# Fitting an antibody to a helix-turn-helix regulator

This site mixes greasy side chains with charged and polar groups across a surface of helices and loops. A binder must cover the greasy parts while replacing the hydrogen bonds that polar groups lose when water is pushed aside. The target is an HTH-type transcriptional regulator from Eubacteriales, possibly one domain of it, and the binder is an antibody Fv. Every structure and binding effect here is inferred by computation, not observed.

Target: MNNLKELRTERNLKQKDVALKVGITTSYYGMIESGTRVPSLAIAIKLSKCFGVSIEKIFLNTNTTRCCLKERS

Starting binder: VH: QVQLQQPGADLVRPGVSVKLSCKASGYGSTEYPINWVKQRPGQGLEWIGMISFELLVPRLSQKFKDKATLTVDKSSSTAYMQLSSPTSEDSAVYYCARIEGEETGWVYWGQGTLVTVSA VL: DIVLTQSPASLTVSLGQRATISCRASKSVDYDDYSSMEWYQQKPGQPPKLLIYRDSILQSGIPARFSGSGSRTDFTLTINPVEADDVATYYCQQAAQGPLTFGGGTKLEIK

A model of the two together, with the target as the first chain:
Amino acid sequence: MNNLKELRTERNLKQKDVALKVGITTSYYGMIESGTRVPSLAIAIKLSKCFGVSIEKIFLNTNTTRCCLKERS
Amino acid sequence: QVQLQQPGADLVRPGVSVKLSCKASGYGSTEYPINWVKQRPGQGLEWIGMISFELLVPRLSQKFKDKATLTVDKSSSTAYMQLSSPTSEDSAVYYCARIEGEETGWVYWGQGTLVTVSA
Amino acid sequence: DIVLTQSPASLTVSLGQRATISCRASKSVDYDDYSSMEWYQQKPGQPPKLLIYRDSILQSGIPARFSGSGSRTDFTLTINPVEADDVATYYCQQAAQGPLTFGGGTKLEIK
Repeated sequence: MNNLKELRTERNLKQKDVALKVGITTSYYGMIESGTRVPSLAIAIKLSKCFGVSIEKIFLNTNTTRCCLKERS
Repeated sequence: QVQLQQPGADLVRPGVSVKLSCKASGYGSTEYPINWVKQRPGQGLEWIGMISFELLVPRLSQKFKDKATLTVDKSSSTAYMQLSSPTSEDSAVYYCARIEGEETGWVYWGQGTLVTVSA
Repeated sequence: DIVLTQSPASLTVSLGQRATISCRASKSVDYDDYSSMEWYQQKPGQPPKLLIYRDSILQSGIPARFSGSGSRTDFTLTINPVEADDVATYYCQQAAQGPLTFGGGTKLEIK
């Protein structure tokens, strides 16, 4: 589960608006938002910049996500 | 072309955790997440979950969240699925699979690993 | 979770005839502006093979006698004409809303 739908709708953005900003197709963005796809780190960073919130806040539970990102390498 | 390599079989004693591997090779082989699928003999397909090589955050179906643990090793381009406390219900073929492009279905599949949990 | 119910569970057709396999979803497989039903073929001892994605897009290398149609809750895989190589089990899968789910499968046989 992720927070993309909430973040997008709070800003009155359509899926296509977010997709354009991050340079992916609207369908692929929709699949990420709905949880059937997980983005690359590069796309996750662009989404983080687009919404002005951390990757953890977008994709992870705030209490546990810090540990998961610490283990990347 | 991406290839996903899985061991053909694994014989597992009850209660002894097993870690299945899926090694990705080829250009762009770690670009998209690895999905895991279970198929018991003569039965249909069940999605277990998926994990990306870079974000390291698994997405697990509710049915498997206490049974399966998904990890990756980016340096070896290998995804892993660990089955905790195996029982006879875990005897199945386990596939790994991934998309080819952002909007495709799962074009690339491993050949599957037959896990047999002995009595 | 979206439950997918395939019908029939098995299907016997003659060579050269049309086979139609149904997949019904417990709720619409739309997510806002897109829908994604996928169809897979599986032969014994092999992994599944992608035939159709995004409801109706034929995967590269799959013969044009395979087609997908439908929307929302009702989806169909059509094989026309059926050939001997088509003996297999066919699965639908929705990829529109997490978690990903499969239909129960339809076994195609040739009489």

Numbering is sequential along each chain, and binder residues are marked heavy or light. Each variant is built on and compared with the baseline, the best design so far.

## Heavy E54R and light Y31R

Q: Heavy E54 lies against target L41 and hydrogen-bonds to its backbone. Light Y31 bonds to target E33 and covers E33 and S34. Can I order these swaps without expecting to lose binding?

A: No, predicted binding drops. Neither arginine finds a lasting contact, the pose shifts, and light D32 loses its salt bridge to target R8. Long, positive side chains may fit poorly at either position.

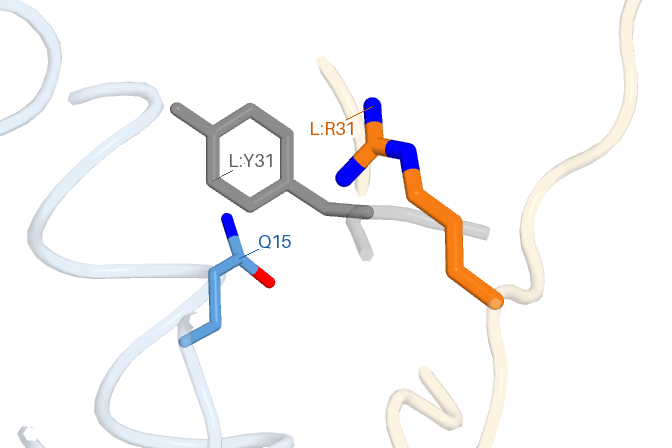
Light Y31R near target Q15, with the old binder laid onto the new pose, the old side chain gray, the new one orange and the target blue. These views use one predicted model apiece and draw its polar contacts as dashes; the text follows the consensus of the predictions, so the two can differ.

## Heavy P58F and light R54K

Q: Heavy P58 has no regular partner, while light R54 bonds to target S27 and rests on M31. Up, down or flat after these swaps?

A: Up, by prediction, and this becomes the baseline. Heavy F58 only brushes target T64, and light K54 only brushes S27. Heavy V57 moves from target L60 to V38, and light Y31 reaches target Q15. These contacts do not clearly explain the gain.

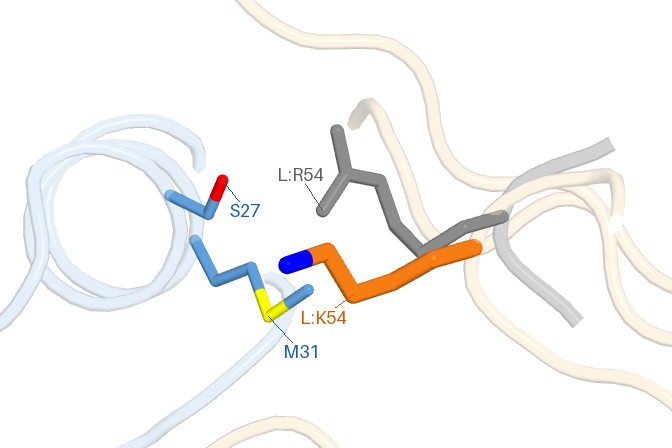
Light R54K beside target S27 and M31.

## Heavy E54G and heavy E103L

Q: Heavy E54 bonds to the target's L41 backbone, and heavy E103 to target T25. Is this variant expected to keep, gain or lose binding?

A: It is likely to lose a great deal, and no reliable bound structure emerges. Neither new side chain can accept a hydrogen bond, so the loss of polar anchors is a plausible cause.

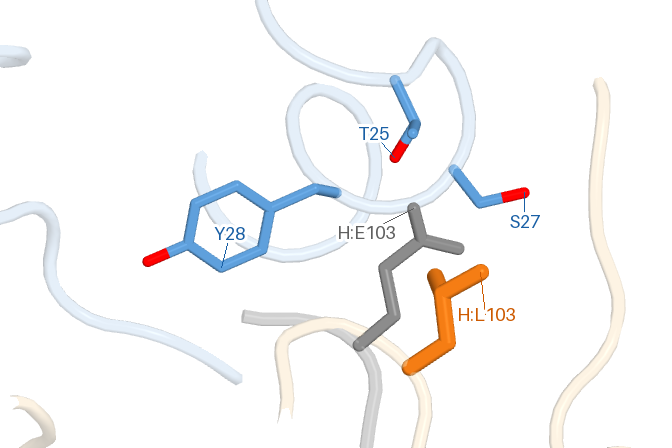
Heavy E103L with target T25, S27 and Y28.

## Heavy R59G and heavy E103P

Q: Heavy R59 leans on target M1, and heavy E103 bonds to target T25. Judge this variant: does binding drop?

A: Yes, predicted binding drops sharply, and the placement is too uncertain to read contacts. Heavy E103 again loses its carboxylate, though proline's rigidity or the missing arginine could also be responsible.

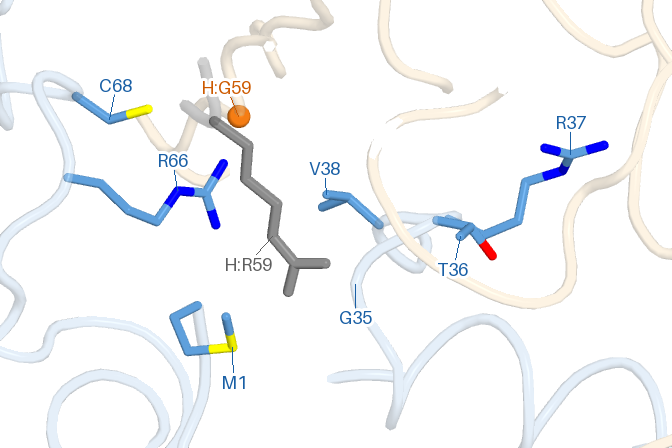
Heavy R59G with target M1, G35, T36, R37 and V38.

## Heavy L55T and heavy G105D

Q: Heavy L55 nestles against target P39, L41 and A44, while heavy G105 grazes target R37. Can I order these swaps and expect binding to survive?

A: No, binding likely falls steeply, with no dependable pose. Threonine is probably too short and polar for that greasy patch, and aspartate may crowd the space glycine leaves.

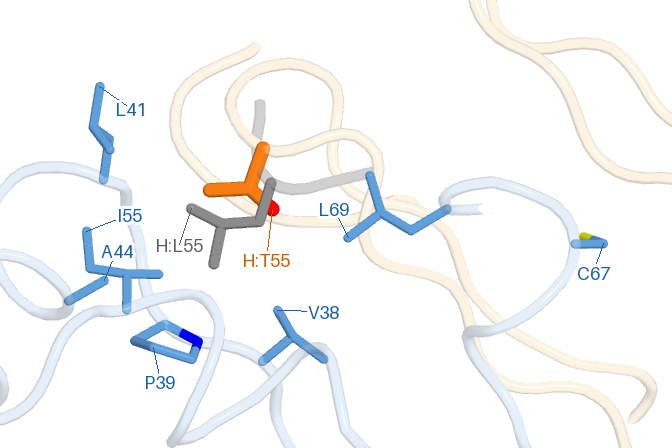
Heavy L55T with target V38, P39, L41 and A44.

## Light Y31V and light Y34N

Q: Light Y31 touches target Q15, E33 and S34, bonding to E33. Light Y34 covers target S27, G30 and M31, bonding to the M31 backbone. Up, down or flat?

A: Flat, by prediction, so the baseline stays. Light V31 has no lasting partner, and light N34 bonds to target Q15. Both rings appear dispensable, though the new bond may offset some loss.

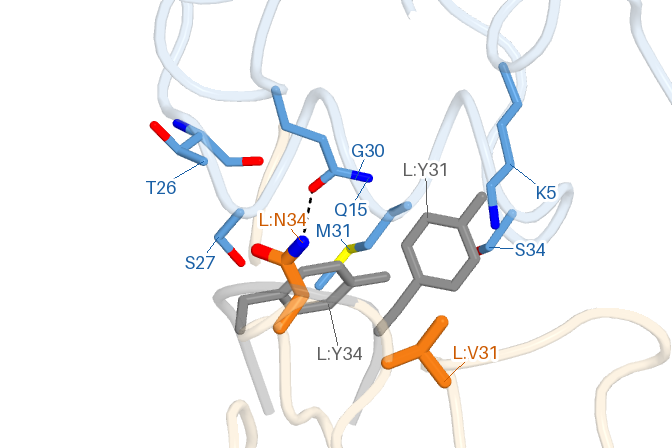
Light Y31V and Y34N with target Q15, S27, G30, M31 and S34.

## Heavy V57L and heavy R59S

Q: Heavy V57 sits against target V38, and heavy R59 against target M1. Should this variant keep, gain or lose binding?

A: It is likely to lose binding. Heavy L57 reaches target P39, F59 and T65 instead, while heavy S59 holds nothing. The leucine's wider reach may not make up for the contacts given up.

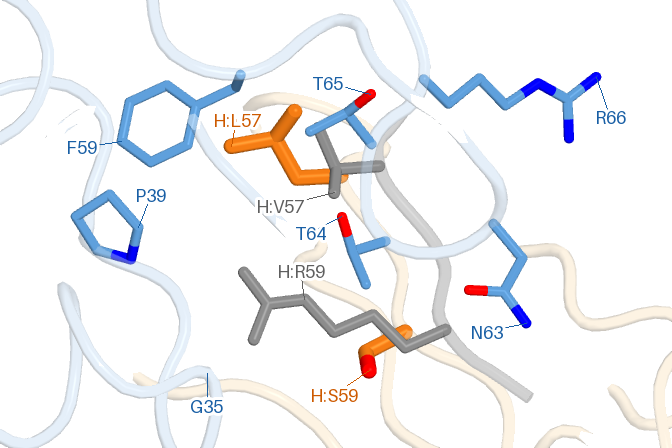
Heavy V57L and R59S with target G35, P39, F59 and T65.

## Heavy F58L and heavy E102V

Q: Heavy F58 skims target T64, and heavy E102 lies along target Y28. Judge this variant: does binding drop?

A: Yes, the predicted drop is large. Heavy L58 skims target K70 and E71, while heavy V102 keeps Y28 and bonds through its backbone to target R37. However, heavy E54 loses its bond to target L41, and heavy L55 leaves L41 too, which may be the real cost.

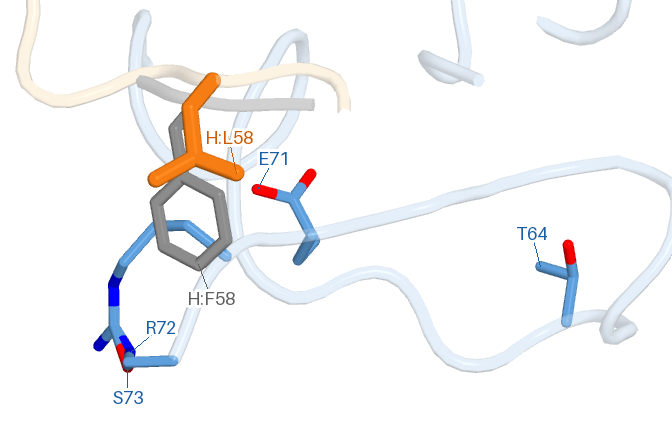
Heavy F58L with target T64, E71, R72 and S73.

## Heavy S52D and light G98D

Q: Heavy S52 just reaches target V38, and light G98 pairs backbone to backbone with target S34. Can I order these swaps without expecting a loss?

A: No, predicted binding falls a long way. Heavy D52 presses on V38, light D98 gives up the backbone pairing, and heavy E54 loses its bond to target L41. Charge beside a valine may be costly, and the pairing may need glycine's small size.

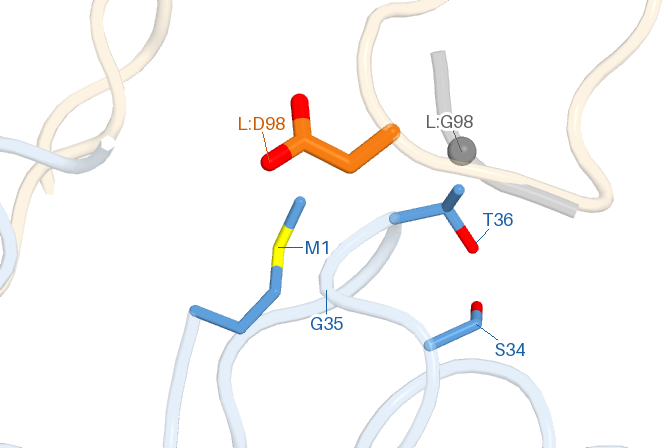
Light G98D with target M1, S34, G35 and T36.

## Heavy P33E and heavy E102R

Q: Heavy P33 rests on target V38, and heavy E102 on target Y28. Up, down or flat?

A: Up in the prediction, giving a new baseline. Heavy E33 contacts target R37 and V38 and bonds to the V38 backbone. Heavy R102 keeps Y28, and its own backbone bonds to R37. Light E38 loses its salt bridge to R37, but the closer fit around that target loop seems to outweigh this.

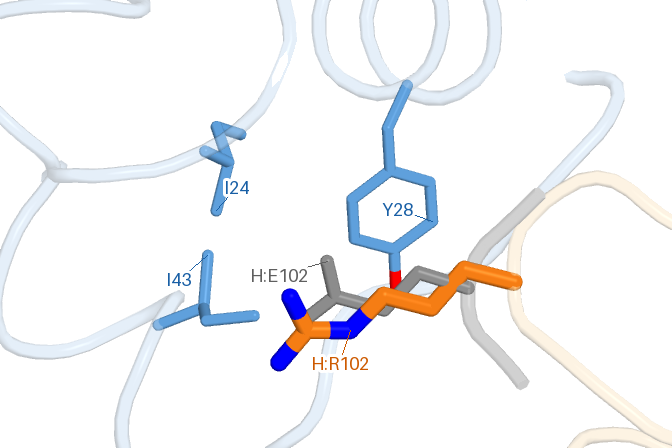
Heavy E102R with target I24, Y28 and I43.

## Heavy E33I and light A96H

Q: Heavy E33 contacts target R37 and V38, bonding to the latter's backbone. The backbone of light A96 bonds to target S34. Is binding expected to hold, rise or fall?

A: It is likely to fall heavily. Heavy I33 touches the same residues without the hydrogen bond. Light H96 keeps its backbone bond, but light Y31 leaves target E33. The missing carboxylate or the histidine's bulk could be to blame.

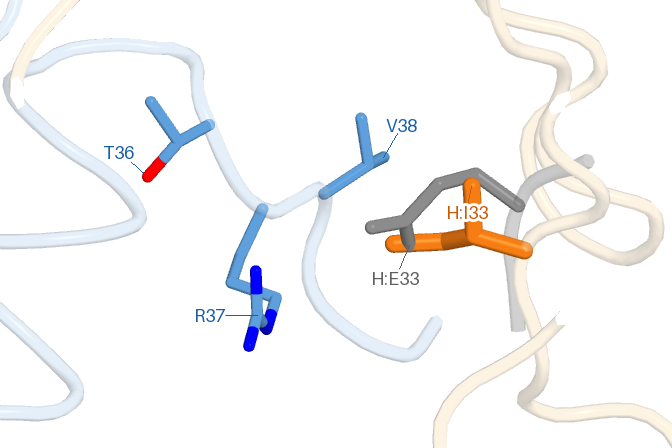
Heavy E33I with target T36, R37 and V38.

## Light A96Y and light G98E

Q: Light A96 and G98 both bond to target S34 through their backbones. Judge this variant: does binding drop?

A: Yes, it is predicted to drop. Both bonds vanish, leaving only glancing contacts, and heavy E33 loses its bond to target V38. Larger side chains probably hold this light loop away from the target.

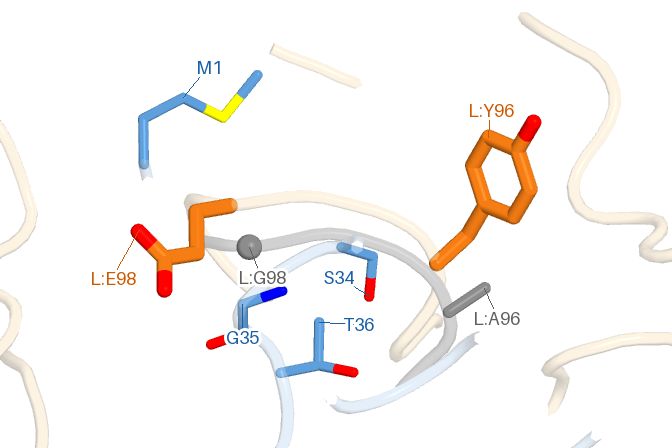
Light A96Y and G98E with target M1, S34, G35 and T36.

## Heavy L56G and heavy I99P

Q: Heavy L56 has no lasting partner, and heavy I99 flanks target R37. Can I order these swaps without expecting weaker binding?

A: Yes, predicted binding improves, and this becomes the baseline. Heavy G56 stays free, and heavy P99 still flanks R37. Heavy E33 trades its bond to target V38 for a salt bridge to R37, heavy M50 meets R37, and the heavy G101 backbone replaces that of heavy T104 in bonding to it. The swaps may reshape the loops around this arginine, though neither is tested alone.

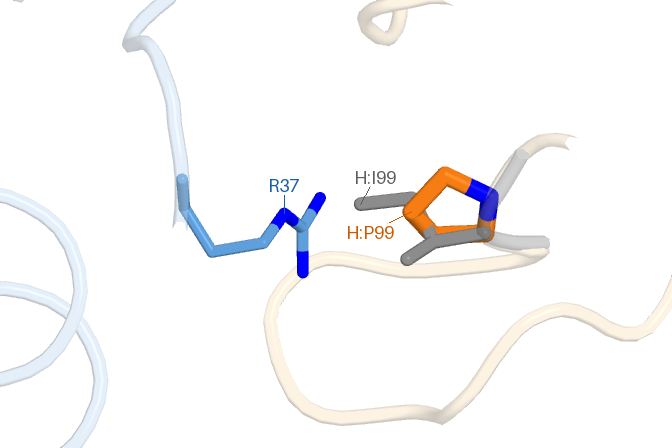
Heavy I99P beside target R37.

## Heavy E33P and light Y31D

Q: Heavy E33 forms a salt bridge with target R37 and touches V38. Light Y31 bonds to target E33 and covers S34. Up, down or flat?

A: Far down, by prediction. Heavy P33 keeps only V38, light D31 has no partner, and heavy G101 loses its bond to R37. The broken salt bridge is a likely cause, and aspartate may also be repelled by target E33.

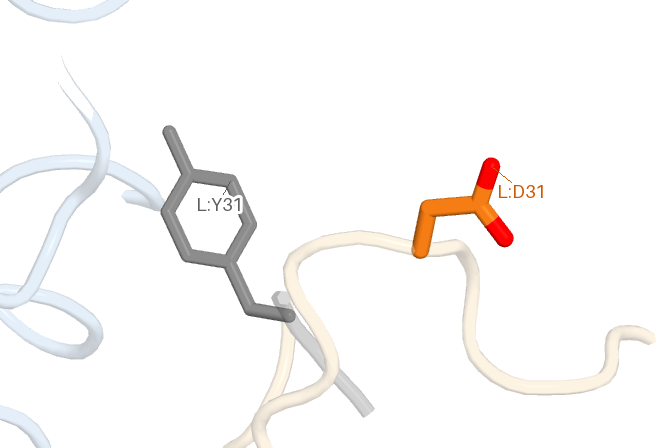
Light Y31D, with the old binder laid onto the new pose and no target residue near enough to draw.

## Heavy E54R and light A95P

Q: Heavy E54 bonds to the target's L41 backbone, and the light A95 backbone bonds to target T36. Should this variant keep, gain or lose binding?

A: It is likely to lose binding. Light P95 keeps its bond and adds target M31, but heavy R54 only grazes L41 and the pose shifts. Both variants with heavy E54R move this way, perhaps because arginine cannot accept a backbone hydrogen bond as glutamate can.

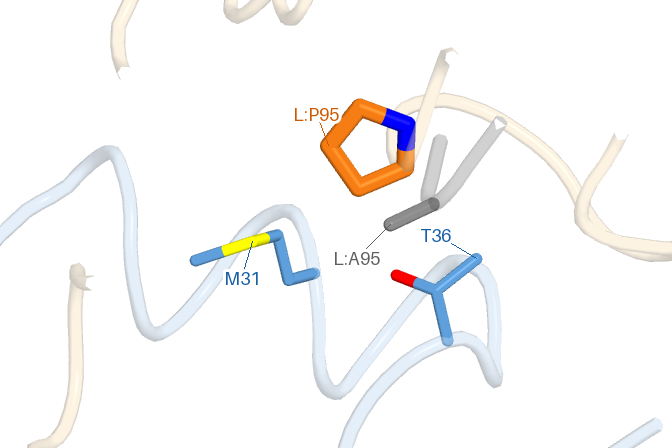
Light A95P with target M31 and T36.

## Heavy F58Q and heavy R59Y

Q: Heavy F58 now has no regular partner, and heavy R59 lies against target M1 and G35. Judge this variant: does binding drop?

A: No, predicted binding holds steady, and the baseline stays. Heavy Q58 bonds to target T65. Heavy Y59 keeps M1 and G35, adds V38 and T64, and bonds to N2, while heavy V57 leaves V38. The extra contacts bring no evident gain.

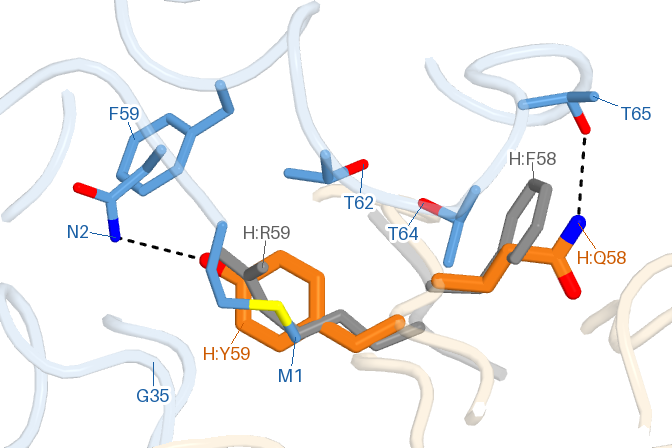
Heavy F58Q and R59Y with target M1, N2, G35, T64 and T65.

## Heavy F58V and light Y31H

Q: Heavy F58 holds nothing, while light Y31 bonds to target E33 and covers S34. Can I order these swaps without expecting a loss?

A: Yes, binding should hold steady, and the baseline is unchanged. Neither new residue finds a lasting partner, and light Y34 gains a bond to the target's G30 backbone. The tyrosine at light 31 again appears replaceable.

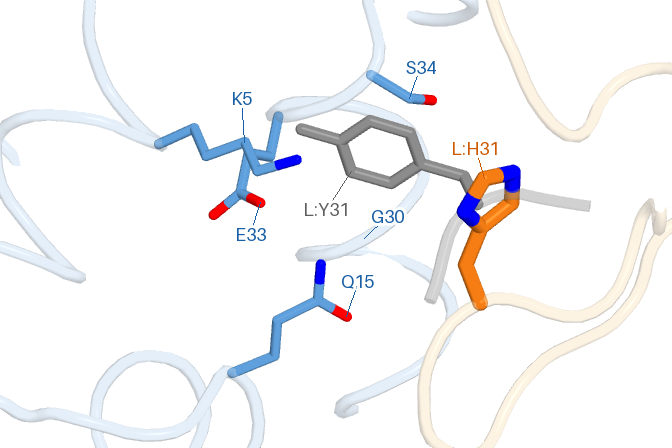
Light Y31H with target Q15, G30, E33 and S34.

## What this target wants

The best design carries heavy P33E, L56G, P58F, I99P and E102R with light R54K. Its modelled interface is confident, and it is predicted to bind far better than the start.

Final binder: VH: QVQLQQPGADLVRPGVSVKLSCKASGYGSTEYEINWVKQRPGQGLEWIGMISFELGVFRLSQKFKDKATLTVDKSSSTAYMQLSSPTSEDSAVYYCARPEGRETGWVYWGQGTLVTVSA VL: DIVLTQSPASLTVSLGQRATISCRASKSVDYDDYSSMEWYQQKPGQPPKLLIYKDSILQSGIPARFSGSGSRTDFTLTINPVEADDVATYYCQQAAQGPLTFGGGTKLEIK

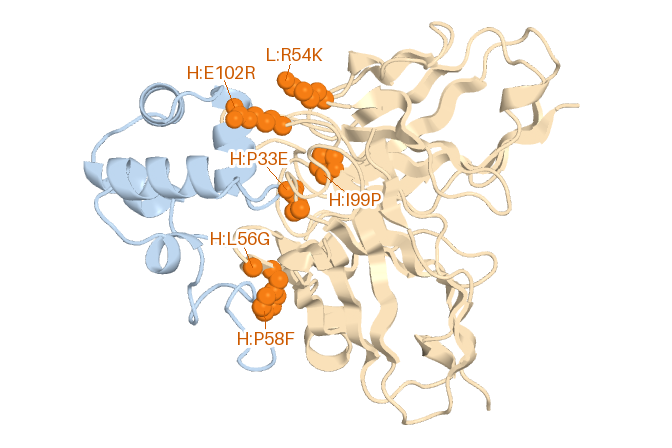
The final complex, with the target pale blue, the binder pale orange and side chains that differ from the start as orange spheres.

Swaps come in pairs, so preferences at single positions remain inferences. The predictions favor enclosing target R37, with glutamate at heavy 33 for its charge, heavy M50 and P99 alongside, and backbone bonds from heavy G101 and R102.

They also favor glutamate at heavy 54 for the target's L41 backbone, leucine at heavy 55 for the greasy patch of target P39, L41 and A44, and glutamate at heavy 103 for target T25. Small residues at light 96 and 98 appear to help that loop's backbone meet target S34. Light D32 supplies a negative partner for target R8.

There is more freedom at heavy 58 and light 34. Heavy 59 appears to accept a large side chain, arginine or tyrosine, and light 31 tolerates valine or histidine. The predictions argue against charge at light 31, arginine at heavy 54, tiny residues at heavy 59, acids at heavy 52 or light 98, and any swap that loosens the hold on target R37 or L41.